Q: The target is an acyl carrier protein from Actinomycetes, or possibly one domain of it.

Target sequence: MGSPVPPSRPEPLTQPDPLTQTRPPGPPGRAEVIGMLAGFGDRGTGEVGETLDSLELTWLITQVEQRYGVELDLSDEVFAHMGTVTGAVDTLARVLPGASGHG

Starting nanobody, numbered sequentially along the chain: QVQLQESGGGLVQAGGSLRLSCAGSGRTESINFMAWFRQAPGKEREFVSSIYIRSGYTVYRDSVKGRFTIARDNAANAVYLQMNSLKPEDTAVYYCAAALRGEQDSYWGQGTQVTVSS

Predicted structure:
């Protein structure tokens, strides 16, 4: 049974559309999150601080939803835990592998 | 730079509708991302909705989905927030915020009061 990373998620060949967003990529790592945040203001990755202000966090959420084709739950709890790069990476790792876009 | 001016706030009855507008002046072609935030009395400021200008992609806080719509006003270099089915808990000062290409700083309006009476 020992395999490399097994593809346990369904991965249909359907193209993305508003009703079928079932192709979750793997969660972004720290470098990828910093890269998305660097797009805020077209700054260098070295200029991305650990603490995210409210608009930076909203920008990150937008980038993640578009890139991964998912709709994130945007509750108070999510905002409380995604105020840092570290918190964002951890939160996204928990939610993206099972994300569902059902309305 | 950019200056943002909110308008459209006011007093409205529960169940009613209101449209907020956020107009930018200055280097508005550089704006690539706009958002609405709100702050109710005694509460922390919270995200409401955002729009990525070039793609039109929108994001909404869970509590406003299906009631609020953010959209770009193609003619005015502005965004608006259509607020339907208003509830007293929507009472807050609403702030418009923008991010510009090539700048790290966020730009914020001074806020507009929305009061929803029971």
């Amino acid at each position: 049974m020992g395999s490399p990373v097994p593809p346990s998620r369904p991965e249909p060949l359907t193209q993305p559309d508003p009703l079928t967003q079932t192709r979750p990529p793997g969660p972004p790592g720290r470098a990828e999150v910093i890269g998305m945040l660097a797009g805020f203001g077209d700054r260098g990755t070295g200029e991305v601080g650990e603490t995210l202000d409210s608009l930076e966090l909203t920008w990150l959420i937008t980038q993640v939803e578009q890139r991964y084709g998912v709709e994130l739950d945007l509750s108070d709890e999510v905002f409380a835990h995604m105020g840092t790069v570290t918190g964002a990476v951890d939160t996204l790792a928990r939610v993206l592998p099972g994300a569902s876009g059902h309305g | 730079q950019v200056q943002l001016q909110e308008s459209g706030g006011g007093l409205v009855q529960a169940g009613g509708s209101l449209r907020l507008s956020c107009a930018g002046s200055g280097r508005t072609e550089s704006i690539n991302f706009m958002a609405w935030f709100r702050q109710a009395p005694g509460k922390e400021r919270e995200f409401v909705s955002s729009i990525y200008i070039r793609s039109g992609y929108t994001v909404y806080r869970d509590s406003v989905k299906g009631r609020f719509t953010i959209a770009r006003d193609n003619a005015a270099n502005a965004v608006y927030l259509q607020m339907n089915s208003l509830k007293p808990e929507d009472t807050a000062v609403y702030y418009c915020a923008a991010a510009l290409r090539g700048e790290q700083d966020s730009y914020w309006g001074q806020g507009t009061q929305v009061t929803v009476s029971s």

A: All structures and binding outcomes here are computer predictions, not measurements.

Q: The first design is F33Y + Y52W. The binder's Phe33, in CDR1, rests against the target's Leu55, Thr58, Trp59 and Thr62, and its Tyr52, in CDR2, against Trp59. What happens?

A: The pair is predicted to weaken binding greatly, and no reliable pose emerges. Both side chains grow and may crowd this helix, though either could be responsible.

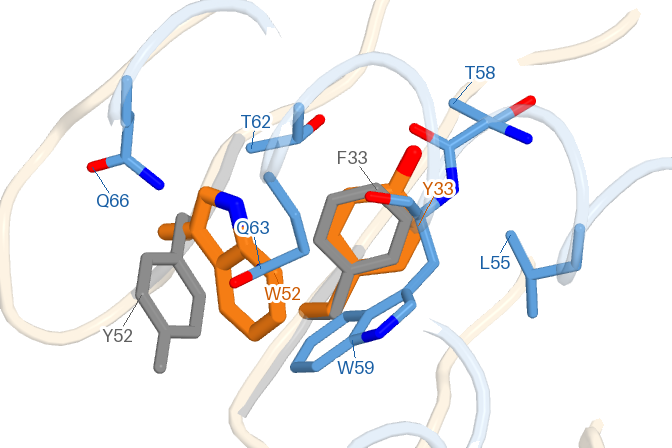
F33Y + Y52W overlaid on the parent's pose near target Leu55, Thr58, Trp59 and Thr62, with old side chains gray, new ones orange and target residues blue. These views use one predicted model apiece and draw its polar contacts as dashes; the text goes by what most predictions agree on, which may be fewer bonds.

Q: What about Q104T? Gln104, in CDR3, touches the target's Arg43 and hydrogen-bonds to its Glu47.

A: This is predicted to strengthen binding, and it becomes the parent sequence. Threonine keeps the Arg43 contact and gives up the hydrogen bond. Elsewhere, binder Arg61 reaches target Phe79, and binder Asp62 gains backbone hydrogen bonds at target Leu74 and Ser75. The shorter side chain may let the whole nanobody settle better.

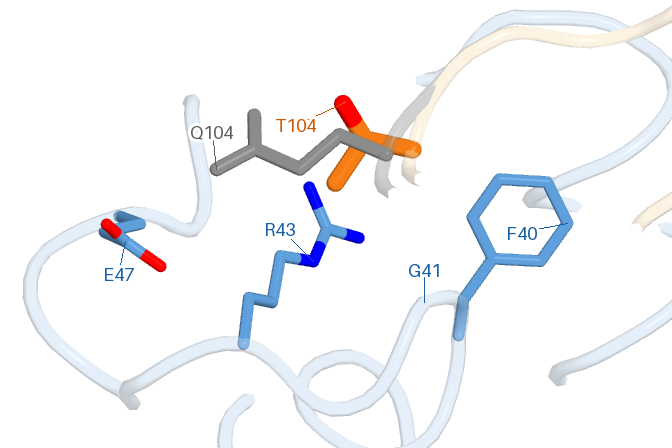
Q104T beside target Phe40, Gly41, Arg43 and Glu47.

Q: In CDR3, Arg101 grazes the target's Asp42 and Glu103 its Gly41. How does R101W + E103N fare?

A: It is expected to be a much weaker binder. Trp101 finds no steady partner. Asn103 makes a backbone hydrogen bond with Gly41, but those from binder Gly102 to target Asp42 and binder Asp62 to target Ser75 disappear. Trading a positive charge for a bulky ring beside an aspartate may unsettle the loop.

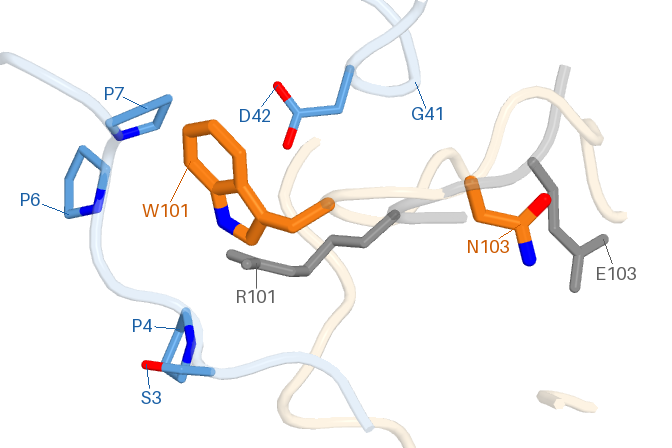
R101W + E103N with target Gly41, Asp42 and residues near the target's N-terminus.

Q: And Y57F + V59F in CDR2? Tyr57 hydrogen-bonds to the target's Glu65 and lies against Glu65 and Gln66, while Val59 touches its Thr62 and Glu65.

A: The combination is computed to be highly unfavorable. Phe57, lacking the hydroxyl, retains only Gln66, while Phe59 keeps valine's partners. Binder Tyr52 gains hydrogen bonds to target Thr62 and Gln63, but binder Arg61 and Asp62 lose contacts with target Phe79, Asp73 and Leu74. The missing hydroxyl, the added bulk or both may shift the binder.

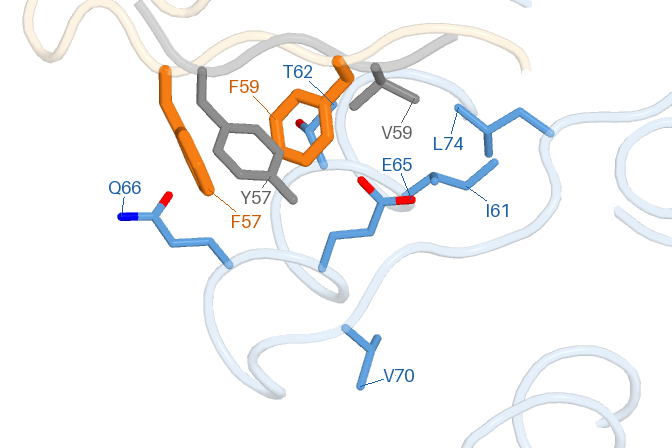
Y57F + V59F near target Thr62, Glu65 and Gln66.

Q: Next is F33M + S55N. Phe33 sits on the target's helix from Leu55 to Thr62, and the binder's Ser55, in CDR2, just brushes target Gln66.

A: Together they are predicted to stabilize the complex, and both enter the parent sequence. Met33 keeps Leu55, Thr58 and Trp59 while releasing Thr62, and Asn55 hydrogen-bonds to Gln66. A flexible hydrophobic chain and a longer polar reach are both plausible benefits, but their shares are unknown.

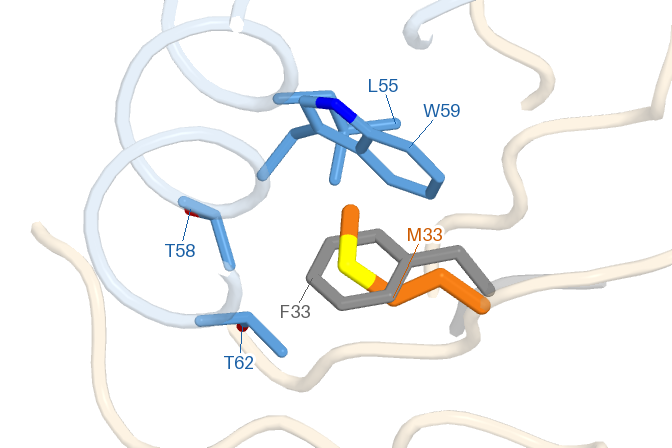
F33M against target Leu55, Thr58, Trp59 and Thr62.

Q: What does E103D + T104V do? Glu103 has only glancing contact with the target's Gly41, and Thr104 leans on its Arg43.

A: It is predicted to destabilize the complex severely, leaving no dependable pose. Aspartate holds its charge nearer the backbone, and valine swaps threonine's hydroxyl for a methyl. Either might disturb the shape of CDR3.

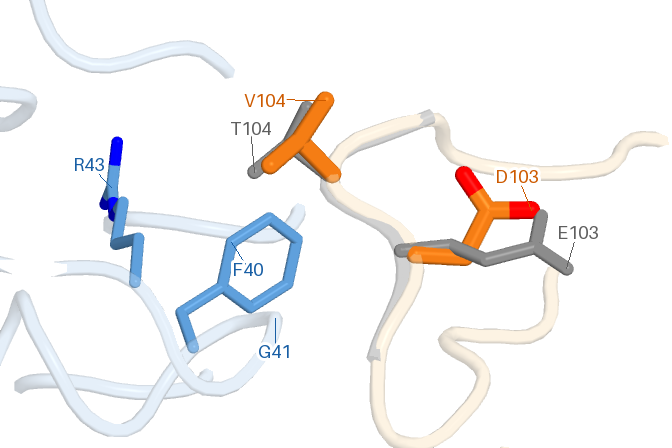
E103D + T104V overlaid on the parent's pose near target Phe40, Gly41 and Arg43.

Q: How about N55Q + T104M, where binder Asn55 hydrogen-bonds to target Gln66 and Thr104 meets target Arg43?

A: A far weaker binder is expected, and its placement is uncertain. Both side chains lengthen, so glutamine may overshoot its partner or methionine may fit poorly against the target's loop.

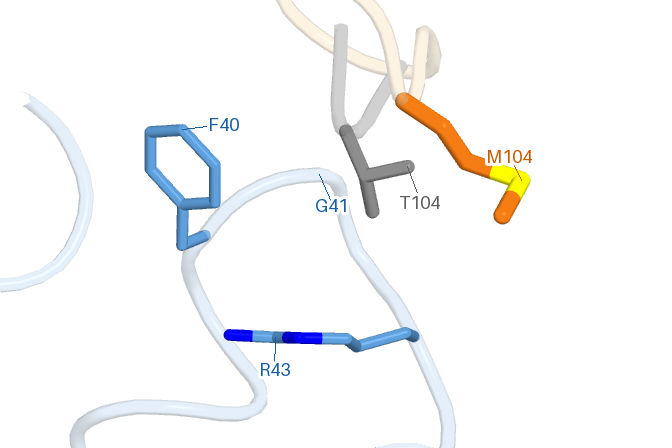
T104M overlaid on the parent's pose near target Phe40, Gly41 and Arg43.

Q: Asn32, in CDR1, makes marginal contact with the target's Trp59. What follows from N32R?

A: This replacement alone is predicted to weaken binding sharply. With no trustworthy pose, the cause is unclear, though a long, positive side chain may fit badly at this spot.

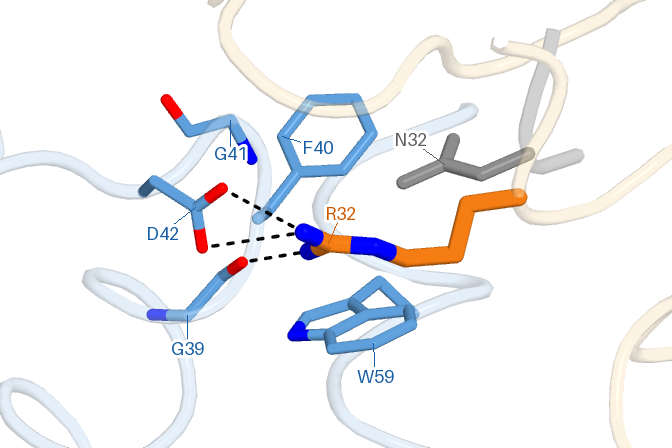
N32R with target Phe40, Gly41, Asp42 and Trp59.

Q: And S50H? Ser50, in CDR2, only skims the target's Thr58 and Thr62.

A: It is computed to be unfavorable. Yet His50 presses on Thr58 and hydrogen-bonds to Thr62, which binder Tyr57 now touches too. These added contacts do not explain the loss; perhaps burying a larger polar ring costs more than it returns.

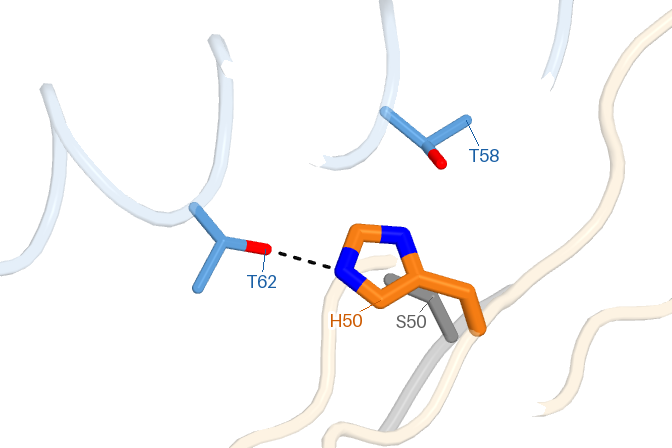
S50H facing target Thr58 and Thr62.

Q: Consider N32L + A97Y. Asn32 is at the edge of the target's Trp59, and Ala97, in CDR3, contacts its Leu55.

A: The complex is predicted to be strongly destabilized, with no convincing pose. Tyrosine may be too large for the space alanine fills against Leu55, although leucine could also contribute.

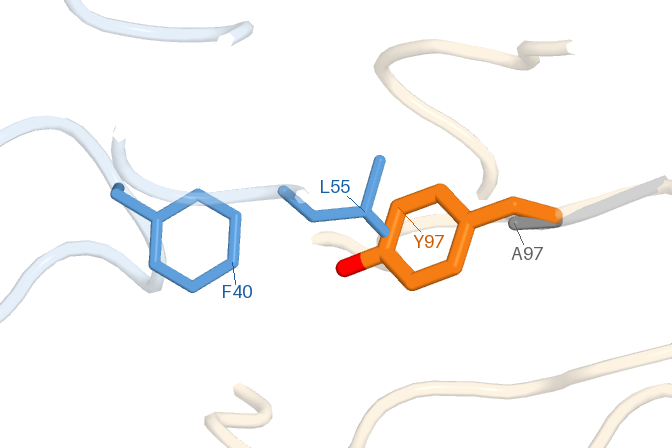
A97Y overlaid on the parent's pose near target Phe40 and Leu55.

Q: What about Y57M, at the tyrosine that hydrogen-bonds to target Glu65 and lies along Gln66?

A: Binding is predicted to weaken greatly, and the binder has no clear placement. Methionine offers neither the flat ring nor the hydroxyl, which suggests that at least one of them matters.

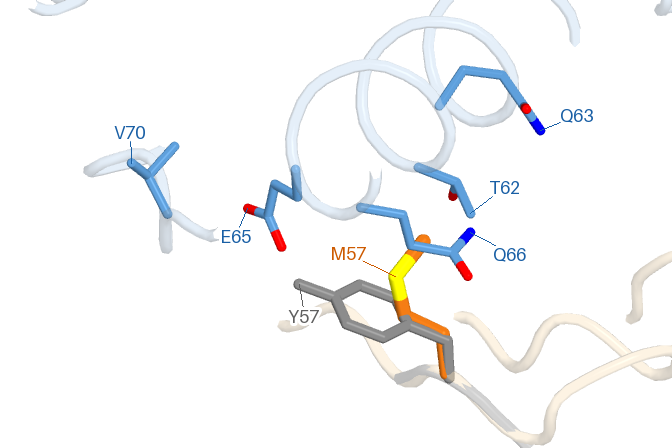
Y57M overlaid on the parent's pose near target Thr62, Glu65 and Gln66.

Q: And Y57R, replacing that same partner of Glu65 and Gln66?

A: This is also expected to be a much weaker binder, without a reliable pose. Arginine could in principle pair with the glutamate, but opposite charge apparently cannot substitute for a rigid ring that positions a hydrogen bond.

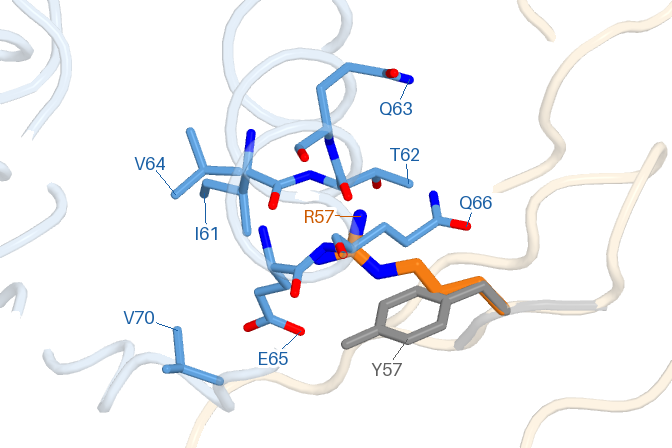
Y57R overlaid on the parent's pose near target Thr62, Glu65, Gln66 and Val70.

Q: How does N32D + S106R fare? Asn32 grazes the target's Trp59, and Ser106, in CDR3, touches its Leu55.

A: Predicted binding is essentially unchanged, so the parent sequence stays. Asp32 settles against Trp59. Arg106 contacts target Phe40, Leu55 and Glu56 and forms salt bridges with Asp53 and Glu56, while binder Glu103 gains a backbone hydrogen bond to target Gly41. The cost of stripping water from these charges may cancel the gain, or the replacements may offset each other.

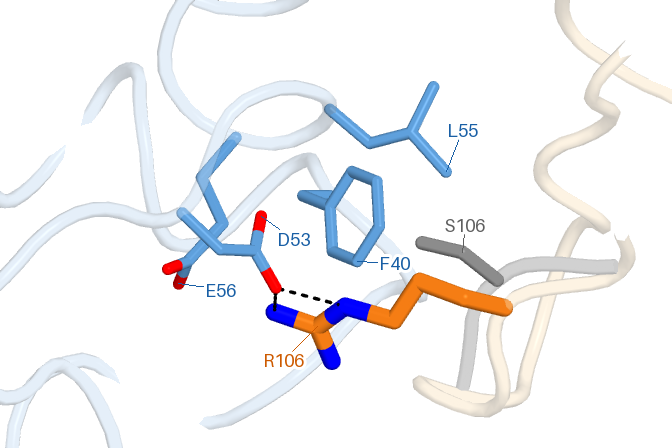
S106R among target Phe40, Asp53, Leu55 and Glu56.

Q: Next is N32T + T104Q, changing the light contact with target Trp59 and the threonine resting on target Arg43.

A: It is computed to be very unfavorable, with no dependable pose. Restoring glutamine undoes an earlier predicted gain, which probably explains some of the loss. Thr32 may add to it.

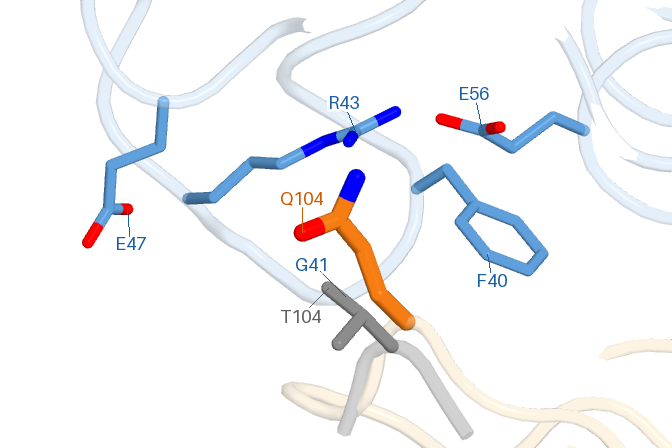
T104Q overlaid on the parent's pose near target Phe40, Arg43 and Glu47.

Q: What of A97Y + R101N? Ala97 meets the target's Leu55, and Arg101 lies just within reach of its Asp42.

A: The pair is predicted to destabilize the complex heavily, and the pose is again uncertain. Crowding by Tyr97 would fit both designs containing it, but so would separate faults in the accompanying replacements, including the loss of Arg101's charge here.

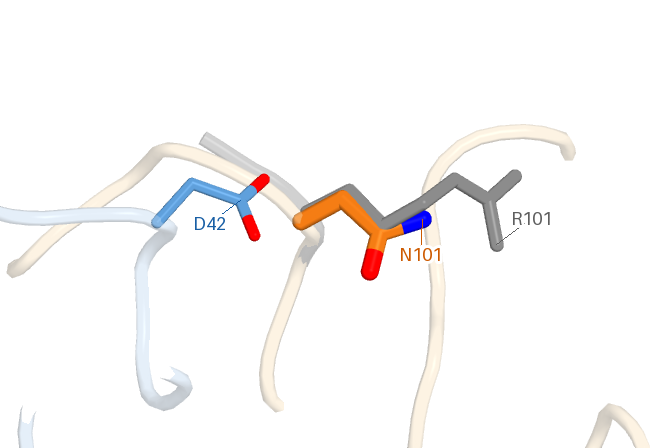
R101N overlaid on the parent's pose beside target Asp42.

Q: And M33L + E103S? Met33 covers the target's Leu55, Thr58 and Trp59, while Glu103 brushes its Gly41.

A: This design is expected to be a stronger binder and becomes the parent sequence. Leu33 keeps Thr58 and Trp59, and Ser103 still only brushes Gly41, so the contacts do not account for the gain. Leucine has less flexibility to lose on binding, and serine removes a negative charge near target Asp42; either could help.

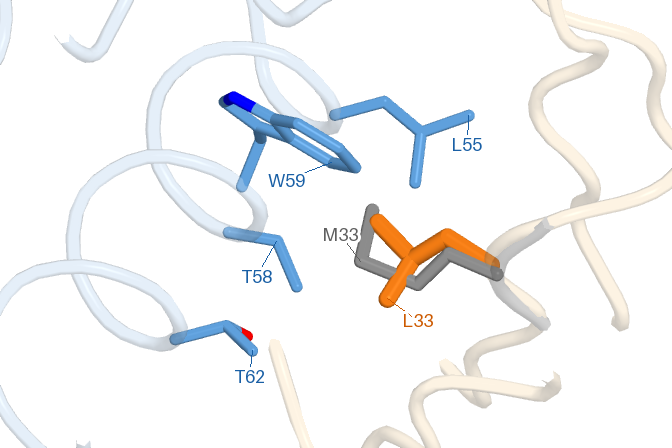
M33L against target Leu55, Thr58, Trp59 and Thr62.

Q: With Leu33 resting on the target's Thr58 and Trp59, what does L33V do?

A: It is predicted to weaken binding substantially. Val33 scarcely reaches Thr58. Binder Tyr57 gains target Thr62, but binder Val59 loses target Glu65 and binder Ser106 loses target Leu55. Valine is probably too small to fill the space.

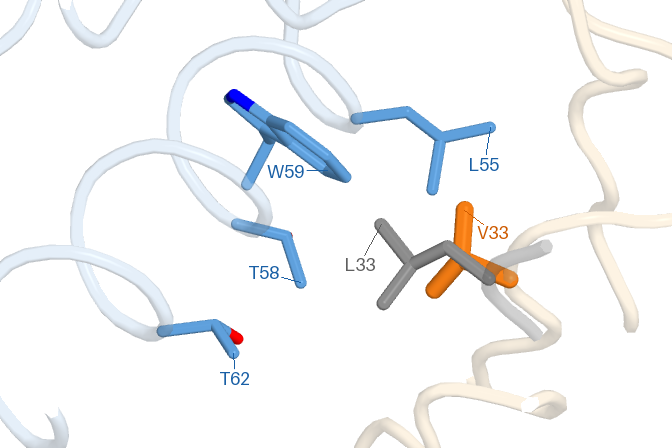
L33V near target Leu55, Thr58, Trp59 and Thr62.

Q: And L33I, at the same contact with Thr58 and Trp59?

A: Predicted binding stays about level, and leucine is retained. Ile33 sits against Thr58 without Trp59, and binder Asp62 picks up contact with target Ser75. Isoleucine branches like valine but matches leucine in size, suggesting that volume matters more than branching here.

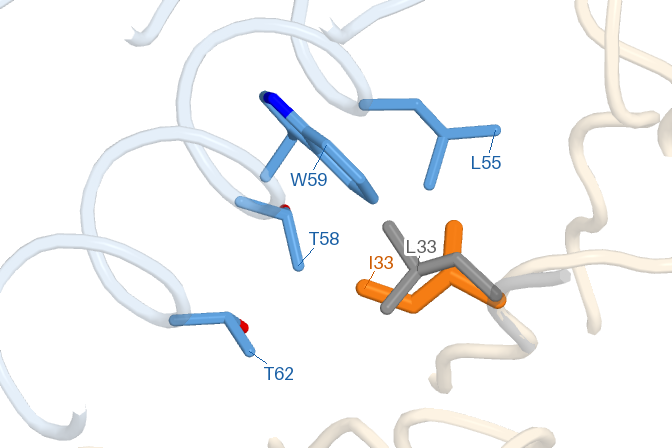
L33I near target Leu55, Thr58, Trp59 and Thr62.

Q: Which design is best overall?

A: The one carrying F33L + S55N + E103S + Q104T, which is expected to be a far stronger binder than the start and has a confidently modelled interface.

Final sequence: QVQLQESGGGLVQAGGSLRLSCAGSGRTESINLMAWFRQAPGKEREFVSSIYIRNGYTVYRDSVKGRFTIARDNAANAVYLQMNSLKPEDTAVYYCAAALRGSTDSYWGQGTQVTVSS

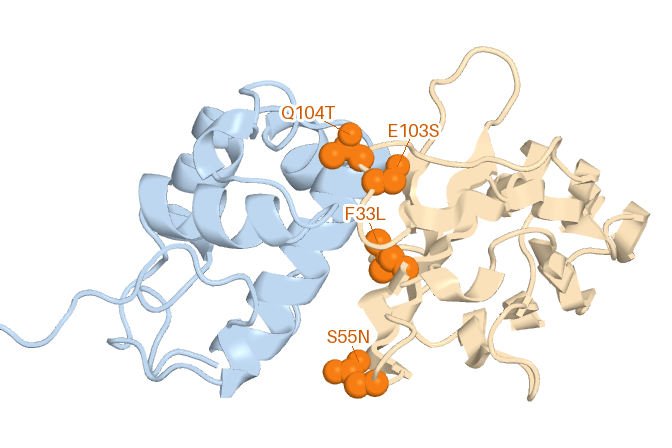
The final complex, with the target pale blue, the binder pale orange and side chains that differ from the start as orange spheres.

Q: What does this target want from a binder?

A: The predictions favor close, uncrowded hydrophobic cover for the target's helix from Ser54 to Thr62, supplied by binder Leu33, Phe37, Phe47, Tyr52, Ala97 and Trp108. Position 33 suits a medium aliphatic side chain, leucine or isoleucine. Further along that helix, target Glu65 and Gln66 favor the ring and hydroxyl of binder Tyr57, with binder Asn55 adding a hydrogen bond.

The best design has small polar residues at binder positions 103 and 104, and its CDR3 meets target Phe40 and Asp42. In the framework, binder Arg61 and Lys65 form salt bridges with target Asp76 and Glu71, and binder Asp62 hydrogen-bonds to the backbone of target Leu74, though none of these was varied.

The predictions argue against replacing binder Tyr57, shrinking position 33 to valine, or placing arginine at 32 or histidine at 50. Large rings at binder positions 52, 59, 97 and 101 are suspect, but appear only in paired replacements. Added hydrogen bonds and salt bridges do not by themselves ensure stronger predicted binding.